Q: The target is a hydrolase from the Terrabacteria group, possibly a single domain of it: MDGRLPTGLRAVVFDVGETLVDESRMWAELAREAGTTPFALMGMLGALIERDEDHRHVWQRLGASAPAAMPPVSRDDLYPDALDCLRAARAAGFVVGIAGNQPAATAAGLRSLGFGVDFVASSAEWQVSKPSPVFFERVVRASGVRPHEVLYVGDRLDNDVLPARAAGLRAAFLRRGPWGHIHASRPEASAADVWLNSLDELAEQFADTDEDRTSYR

The starting nanobody, numbered sequentially rather than by an antibody scheme, is: QVQLQESGGGLVQAGGSLTLSCAVSGLNLDLYVIGWFRQAPGKEREFVAAIRGLSGRTYYTDSVKGRFTISRDNAKNTVFLQMNSLKPEDTAVYYCAASVHLGGITDGWEEYVAYWGQGTQVTVSS

Computed backbone of the complex, before any changes:
Amino acid sequence: MDGRLPTGLRAVVFDVGETLVDESRMWAELAREAGTTPFALMGMLGALIERDEDHRHVWQRLGASAPAAMPPVSRDDLYPDALDCLRAARAAGFVVGIAGNQPAATAAGLRSLGFGVDFVASSAEWQVSKPSPVFFERVVRASGVRPHEVLYVGDRLDNDVLPARAAGLRAAFLRRGPWGHIHASRPEASAADVWLNSLDELAEQFADTDEDRTSYR
Amino acid sequence: QVQLQESGGGLVQAGGSLTLSCAVSGLNLDLYVIGWFRQAPGKEREFVAAIRGLSGRTYYTDSVKGRFTISRDNAKNTVFLQMNSLKPEDTAVYYCAASVHLGGITDGWEEYVAYWGQGTQVTVSS
Repeated sequence: MDGRLPTGLRAVVFDVGETLVDESRMWAELAREAGTTPFALMGMLGALIERDEDHRHVWQRLGASAPAAMPPVSRDDLYPDALDCLRAARAAGFVVGIAGNQPAATAAGLRSLGFGVDFVASSAEWQVSKPSPVFFERVVRASGVRPHEVLYVGDRLDNDVLPARAAGLRAAFLRRGPWGHIHASRPEASAADVWLNSLDELAEQFADTDEDRTSYR
Repeated sequence: QVQLQESGGGLVQAGGSLTLSCAVSGLNLDLYVIGWFRQAPGKEREFVAAIRGLSGRTYYTDSVKGRFTISRDNAKNTVFLQMNSLKPEDTAVYYCAASVHLGGITDGWEEYVAYWGQGTQVTVSS
């Protein structure tokens, strides 16, 4: 699979869950709050994802009540490659953003971690969520560039890759977490411009392109 | 500009067949799920069938399984609904729908529909 970045990119915008943030701890806490085990929860969640069912039905399928809220993100929840990739994108001269379907508190928490990105946003703050085309219009507006100059990086075909491409953005499909692994075998994965197993792979490509981006003064 | 244009509706006797067409312009079918909803007089709109872009995976509501077949022709940018063994209960306005969302196709997908057609009337006489 071709791992080279599309030409003409000027901005890179990252999803949060299973892209920058390993959600394992947060789902384990939700399982305990609901009176079930993380193993049972993740098994049922995977089955719903495979069947293209609404994953929010997982609680009903387990005979549990849905928890009231997602736990807050902690610094220890970051994937090991997340910070290095954000730094590599900045060093290569991209506008760098973080935007996903998240409560406002998650965006505030990410800002406080001091990544040094150009913007952090949440669906709650924008009052619009993926896969709405309006969400991706807001991503483009926040980036200050044209749609085809934005690479959106996410782990889901249905919320990240397909809707970003439909909105005229470029898309990187990160094949990790339950959606990333299950969606990796779907023909719709071919809609991405870049296919990744890790953010380290993406970071390596930013280093390869920084000379092209520094030619303009 | 996105446009979904239905055709092929009409009057048919019970047990008969019709083929509905949805001609799509302004979007890439490979990125979209295209589907059909129907609304009978005095009833809520309900899901009928859908087909995924690249995979071609199909979905049907239980009441039409084995009788209706959804398909697509990428060269014509068109999605078809072949309706066989029609019953008076199939009488409705049929709407073409498009979304990029893959989750909940048979349950709750209507919430994610980005584009709707104008509808085509199907009437099944007893």

A: Every structure and every effect on binding here is a model's prediction, not a measurement.

Q: Round 1 is S55D, in the nanobody's CDR2. The parent, meaning the best design so far, has no reliable pose, so S55 has no known partners. Is the mutant predicted to bind less effectively?

A: Yes, less effectively. It has no reliable pose either, so contacts cannot explain why.

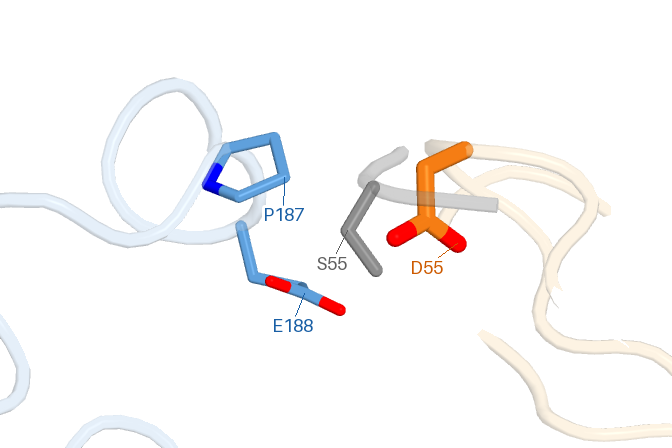
S55D near target P187 and E188, with the old side chain gray, the new one orange and target residues blue. These views use one predicted model apiece and draw its polar contacts as dashes; the text follows the consensus of the predictions, so the two can differ.

Q: Round 2 is Y32M, in CDR1, again with no known contacts. Does predicted binding improve?

A: No, it gets worse. Methionine gives up the aromatic ring, but the placement remains too uncertain to say whether that matters.

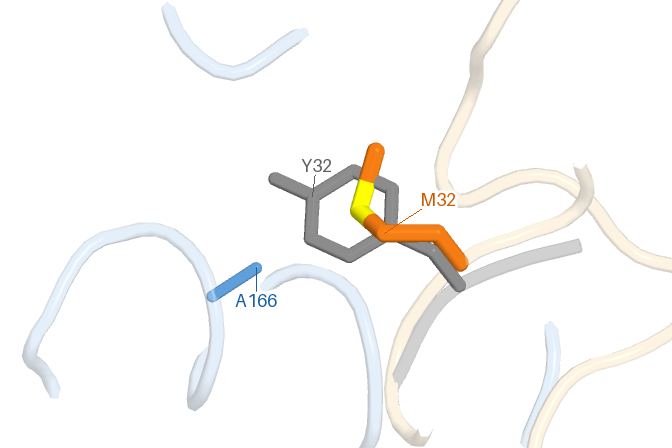
Y32M near target A166.

Q: Round 3, D107Q, removes a charge from CDR3 at another unplaced residue. Is it predicted to strengthen or weaken binding?

A: Neither; predicted binding stays about the same, and no dependable pose emerges.

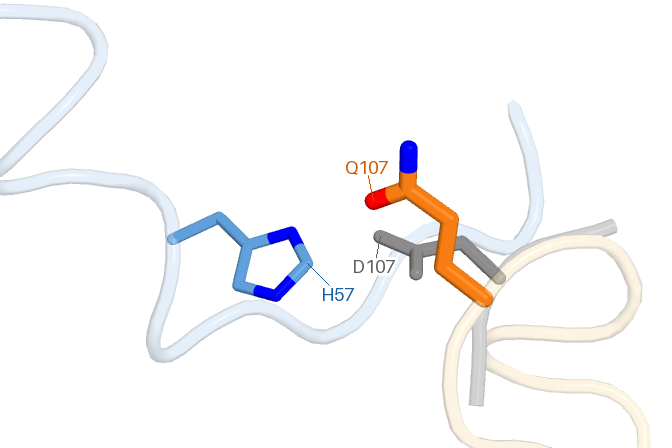
D107Q near target H57.

Q: Round 4 is L54G, in CDR2, whose partners are also unknown. How would you categorise it?

A: Affinity-reducing, by prediction. Glycine may loosen the loop, though there is no trustworthy pose to support that.

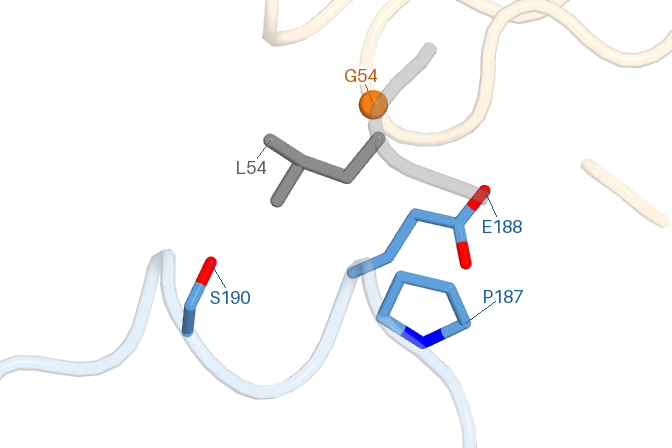
L54G near target P187, E188 and S190.

Q: Round 5 combines Y32R in CDR1 with L102I and Y112F in CDR3, none with established contacts. Is modelled binding less effective?

A: Yes. The pose stays unresolved, and no single mutation can be blamed. The starting design remains the parent.

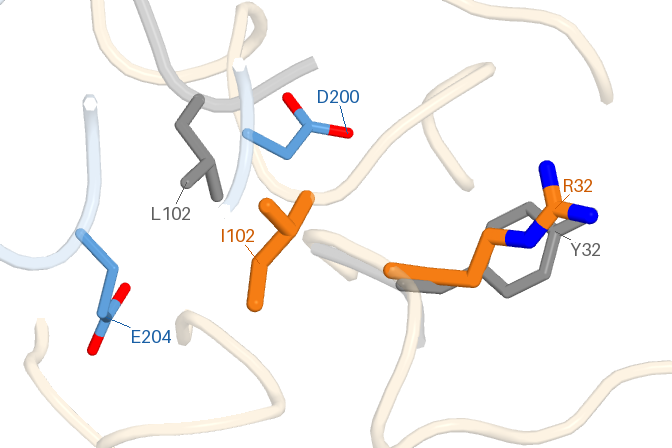
L102I and Y32R with target D200 and E204, the old binder laid onto the new pose.

Q: Round 6 is V100T, at a CDR3 valine with no defined partners. Does predicted binding go up?

A: Yes, by a large margin, and this becomes the parent. A credible pose appears, with T100 against target L162 and P163. Threonine keeps valine's branched shape but replaces a methyl with a hydroxyl, which may suit a partly polar spot. The contacts alone don't explain so large a gain.

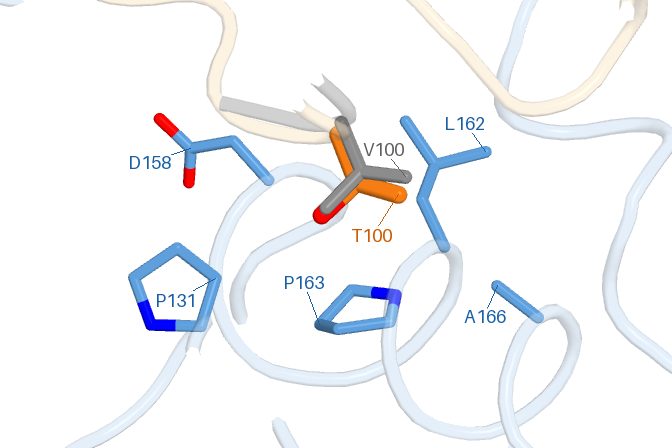
V100T among target P131, D158, L162, P163 and A166.

Q: Round 7 brings I34M, H101R and Y112W. I34, in CDR1, has no lasting target contact. In CDR3, H101 touches target P131 and hydrogen-bonds to N159, while Y112 touches P131 and hydrogen-bonds to target R56. Stronger or weaker?

A: Predicted to be stronger, and all three carry forward. R101 keeps the N159 bond and forms a salt bridge with target D158, despite the like-charged R156 nearby. W112 lies against R56 and P131, while M34 stays off the target. T100 and the L102 backbone also gain hydrogen bonds to D158. Charge pairing and a broader ring plausibly help, but the credit cannot be divided.

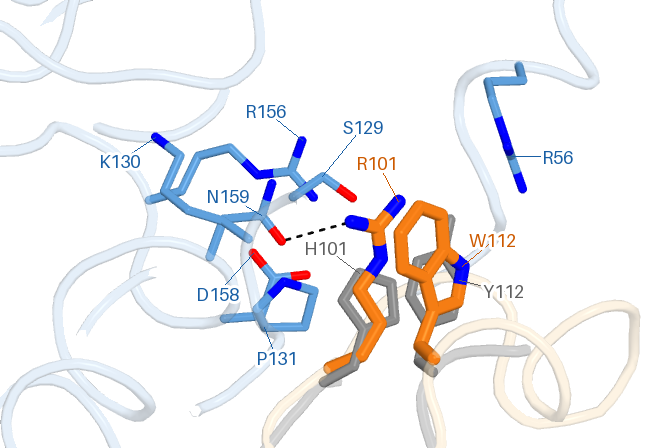
H101R and Y112W with target R56, P131, R156, D158 and N159.

Q: Round 8 is T100L, R101L and W112E. T100 bonds to the target's D158 backbone and touches L162 and P163, R101 engages D158 and N159, and W112 covers R56 and P131. Which category?

A: Strongly affinity-reducing in the model, with no reliable pose left. The leucine side chains cannot make those polar bonds, and glutamate lacks tryptophan's flat surface. Any of these losses could be responsible.

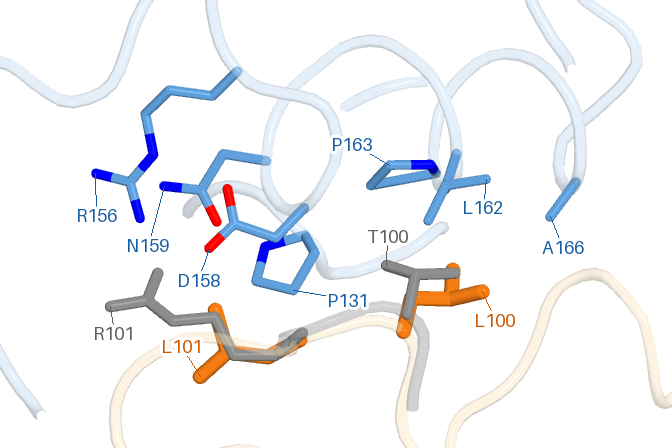
T100L and R101L with target D158, N159, L162 and P163.

Q: Round 9 is L102Y. The leucine touches target D158 and L162, and its backbone bonds to D158. Is the mutant expected to be less effective?

A: No, more effective, and it is the new parent. Y102 keeps those contacts, reaches target D52, L157 and E188, and both touches and hydrogen-bonds to H183. R101 settles against D158, though T100 loses its bond there. A large ring with a polar tip probably suits this mixed polar and nonpolar site.

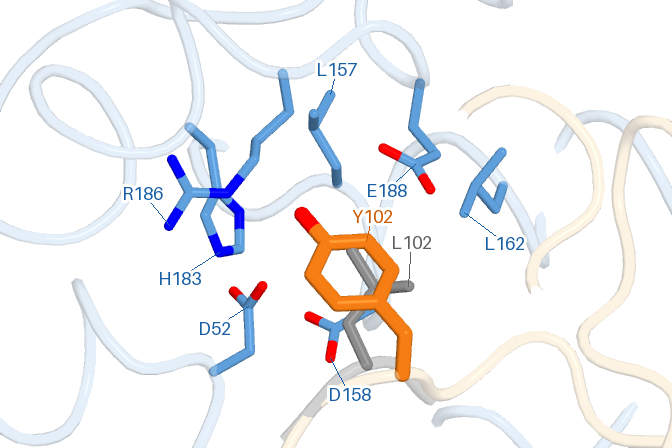
L102Y among target D52, L157, D158, L162, H183 and E188.

Q: Round 10 combines L54T, Y102S and D107H. Binder L54 rests on target P187 and E188, Y102 fills the site just described, and D107 touches target H57. Does predicted binding improve?

A: No, it falls. T54 and H107 keep their neighbours, and the CDR2 backbone gains bonds to E188. S102 hydrogen-bonds to target D52, D158 and R186 but no longer reaches L157, L162, H183 or E188, and R101 loses its salt bridge. The new hydrogen bonds may not make up for these losses, though no mutation is isolated.

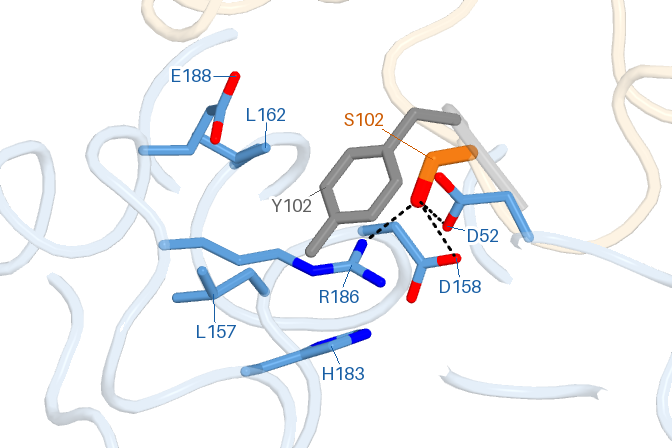
Y102S with target D52, D158, L162, H183 and R186.

Q: Round 11 is R57S in CDR2 with D107N and E111D in CDR3. Binder R57 forms a salt bridge with target D52, D107 touches target H57, and E111 pairs with target R56. Is binding predicted to strengthen or weaken?

A: To weaken greatly. None of the new residues holds a steady contact. R101 also loses its hold on D158, and T100 leaves L162. Losing the charge pairs probably unsettles the wider interface.

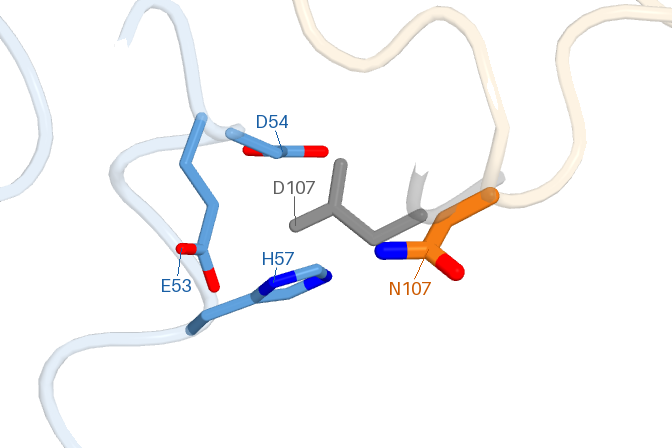
D107N near target E53, D54 and H57.

Q: Round 12 is S55F. The serine touches target P187 and hydrogen-bonds to E188. How would you class it?

A: As sharply affinity-reducing, by prediction. F55 still meets P187, but the E188 bond is gone. A small hydrogen-bond donor seems to suit this spot better than a bulky hydrophobe.

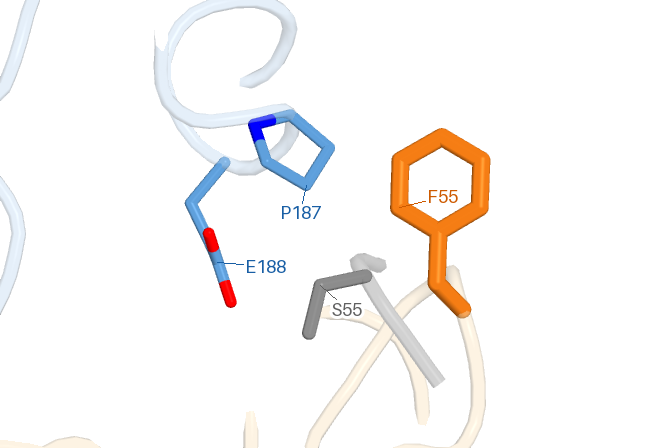
S55F beside target P187 and E188.

Q: Round 13 is G103P, in CDR3, where the glycine backbone bonds to target D158. Is modelled binding less effective?

A: Yes. P103 only grazes target D52, and Y102 loses its L157 contact and H183 bond, although S55, Y59 and T100 gain hydrogen bonds. Proline has no backbone NH to donate and restricts the loop's shape, which likely explains the decline.

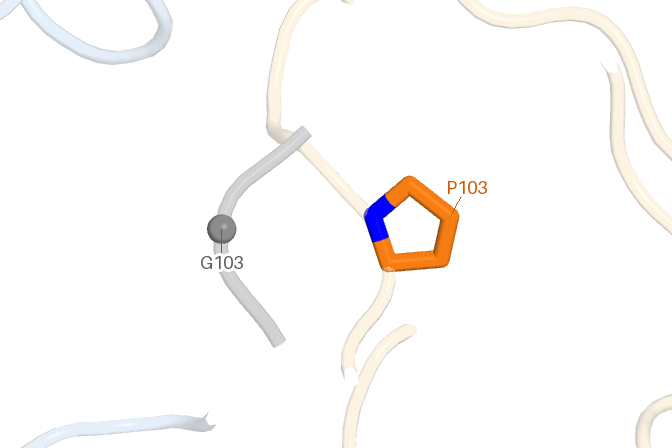
G103P, with the old binder laid onto the new pose and no target residue close enough to draw.

Q: Round 14 is S55I, R101F and E111D. S55 touches target P187 and bonds to E188, R101 bonds to D158 and N159, and E111 pairs with R56. Does predicted binding go up?

A: No, it drops steeply. I55 keeps only P187. F101 lies against target P131, R156, D158 and N159 without arginine's polar bonds. D111 retains its salt bridge, but binder R57 loses its own to target D52. The missing polar bonds are the likely cause, and the S55F result suggests position 55 contributes.

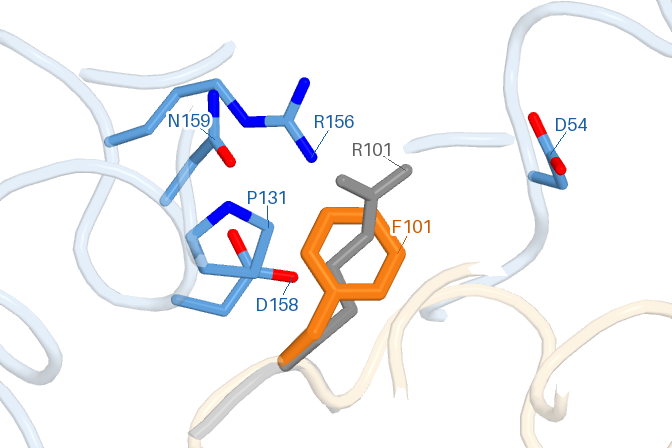
R101F among target P131, R156, D158 and N159.

Q: Round 15 is Y102N. The tyrosine touches target D52, L157, D158, L162, H183 and E188, bonding to H183 and, through its backbone, D158. Stronger or weaker?

A: Predicted to be much weaker, with no dependable pose. Asparagine is probably too small to fill the site. Leucine supported a pose and tyrosine improved on it, so polarity alone seems insufficient.

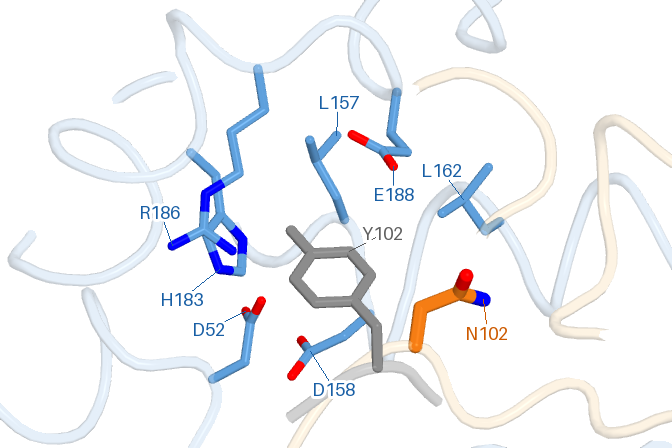
Y102N with target D52, L157, D158, L162, H183 and E188.

Q: Which design is best overall?

A: The round 9 design, carrying I34M, V100T, H101R, L102Y and Y112W. It is predicted to bind far better than the start, with a confidently modelled interface: QVQLQESGGGLVQAGGSLTLSCAVSGLNLDLYVMGWFRQAPGKEREFVAAIRGLSGRTYYTDSVKGRFTISRDNAKNTVFLQMNSLKPEDTAVYYCAASTRYGGITDGWEEWVAYWGQGTQVTVSS

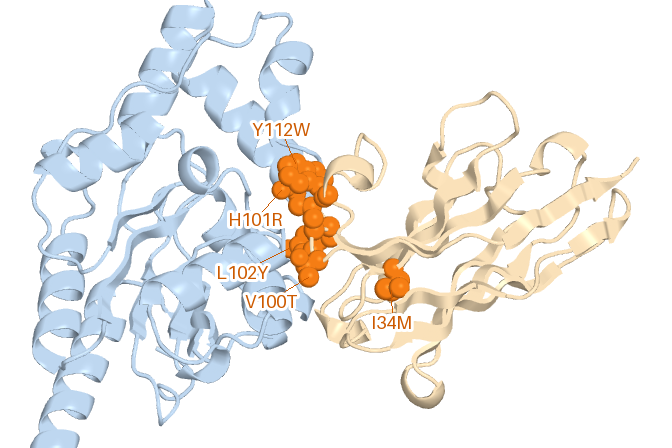
The final complex, with the target pale blue, the binder pale orange and side chains that differ from the start as orange spheres.

Q: What does this target want from a binder?

A: The predictions favor a CDR3 built around target D158: threonine at 100 beside L162 and P163, arginine at 101 for the salt bridge, tyrosine at 102 reaching H183, and glycine at 103 for a backbone bond. Single mutations support positions 100, 102 and 103, while the case for R101 rests on combined changes, as does that for W112 and E111 at target R56.

In CDR2, they favor serine at 55 for target E188, with binder R52 and R57 pairing with target D52. Binder L31 and Y32 against target A166, and A114 and Y115 against P133, round out the surface.

The predictions argue against small polar residues at 102, proline at 103, bulky hydrophobes at 55, and changes that strip away the salt bridges.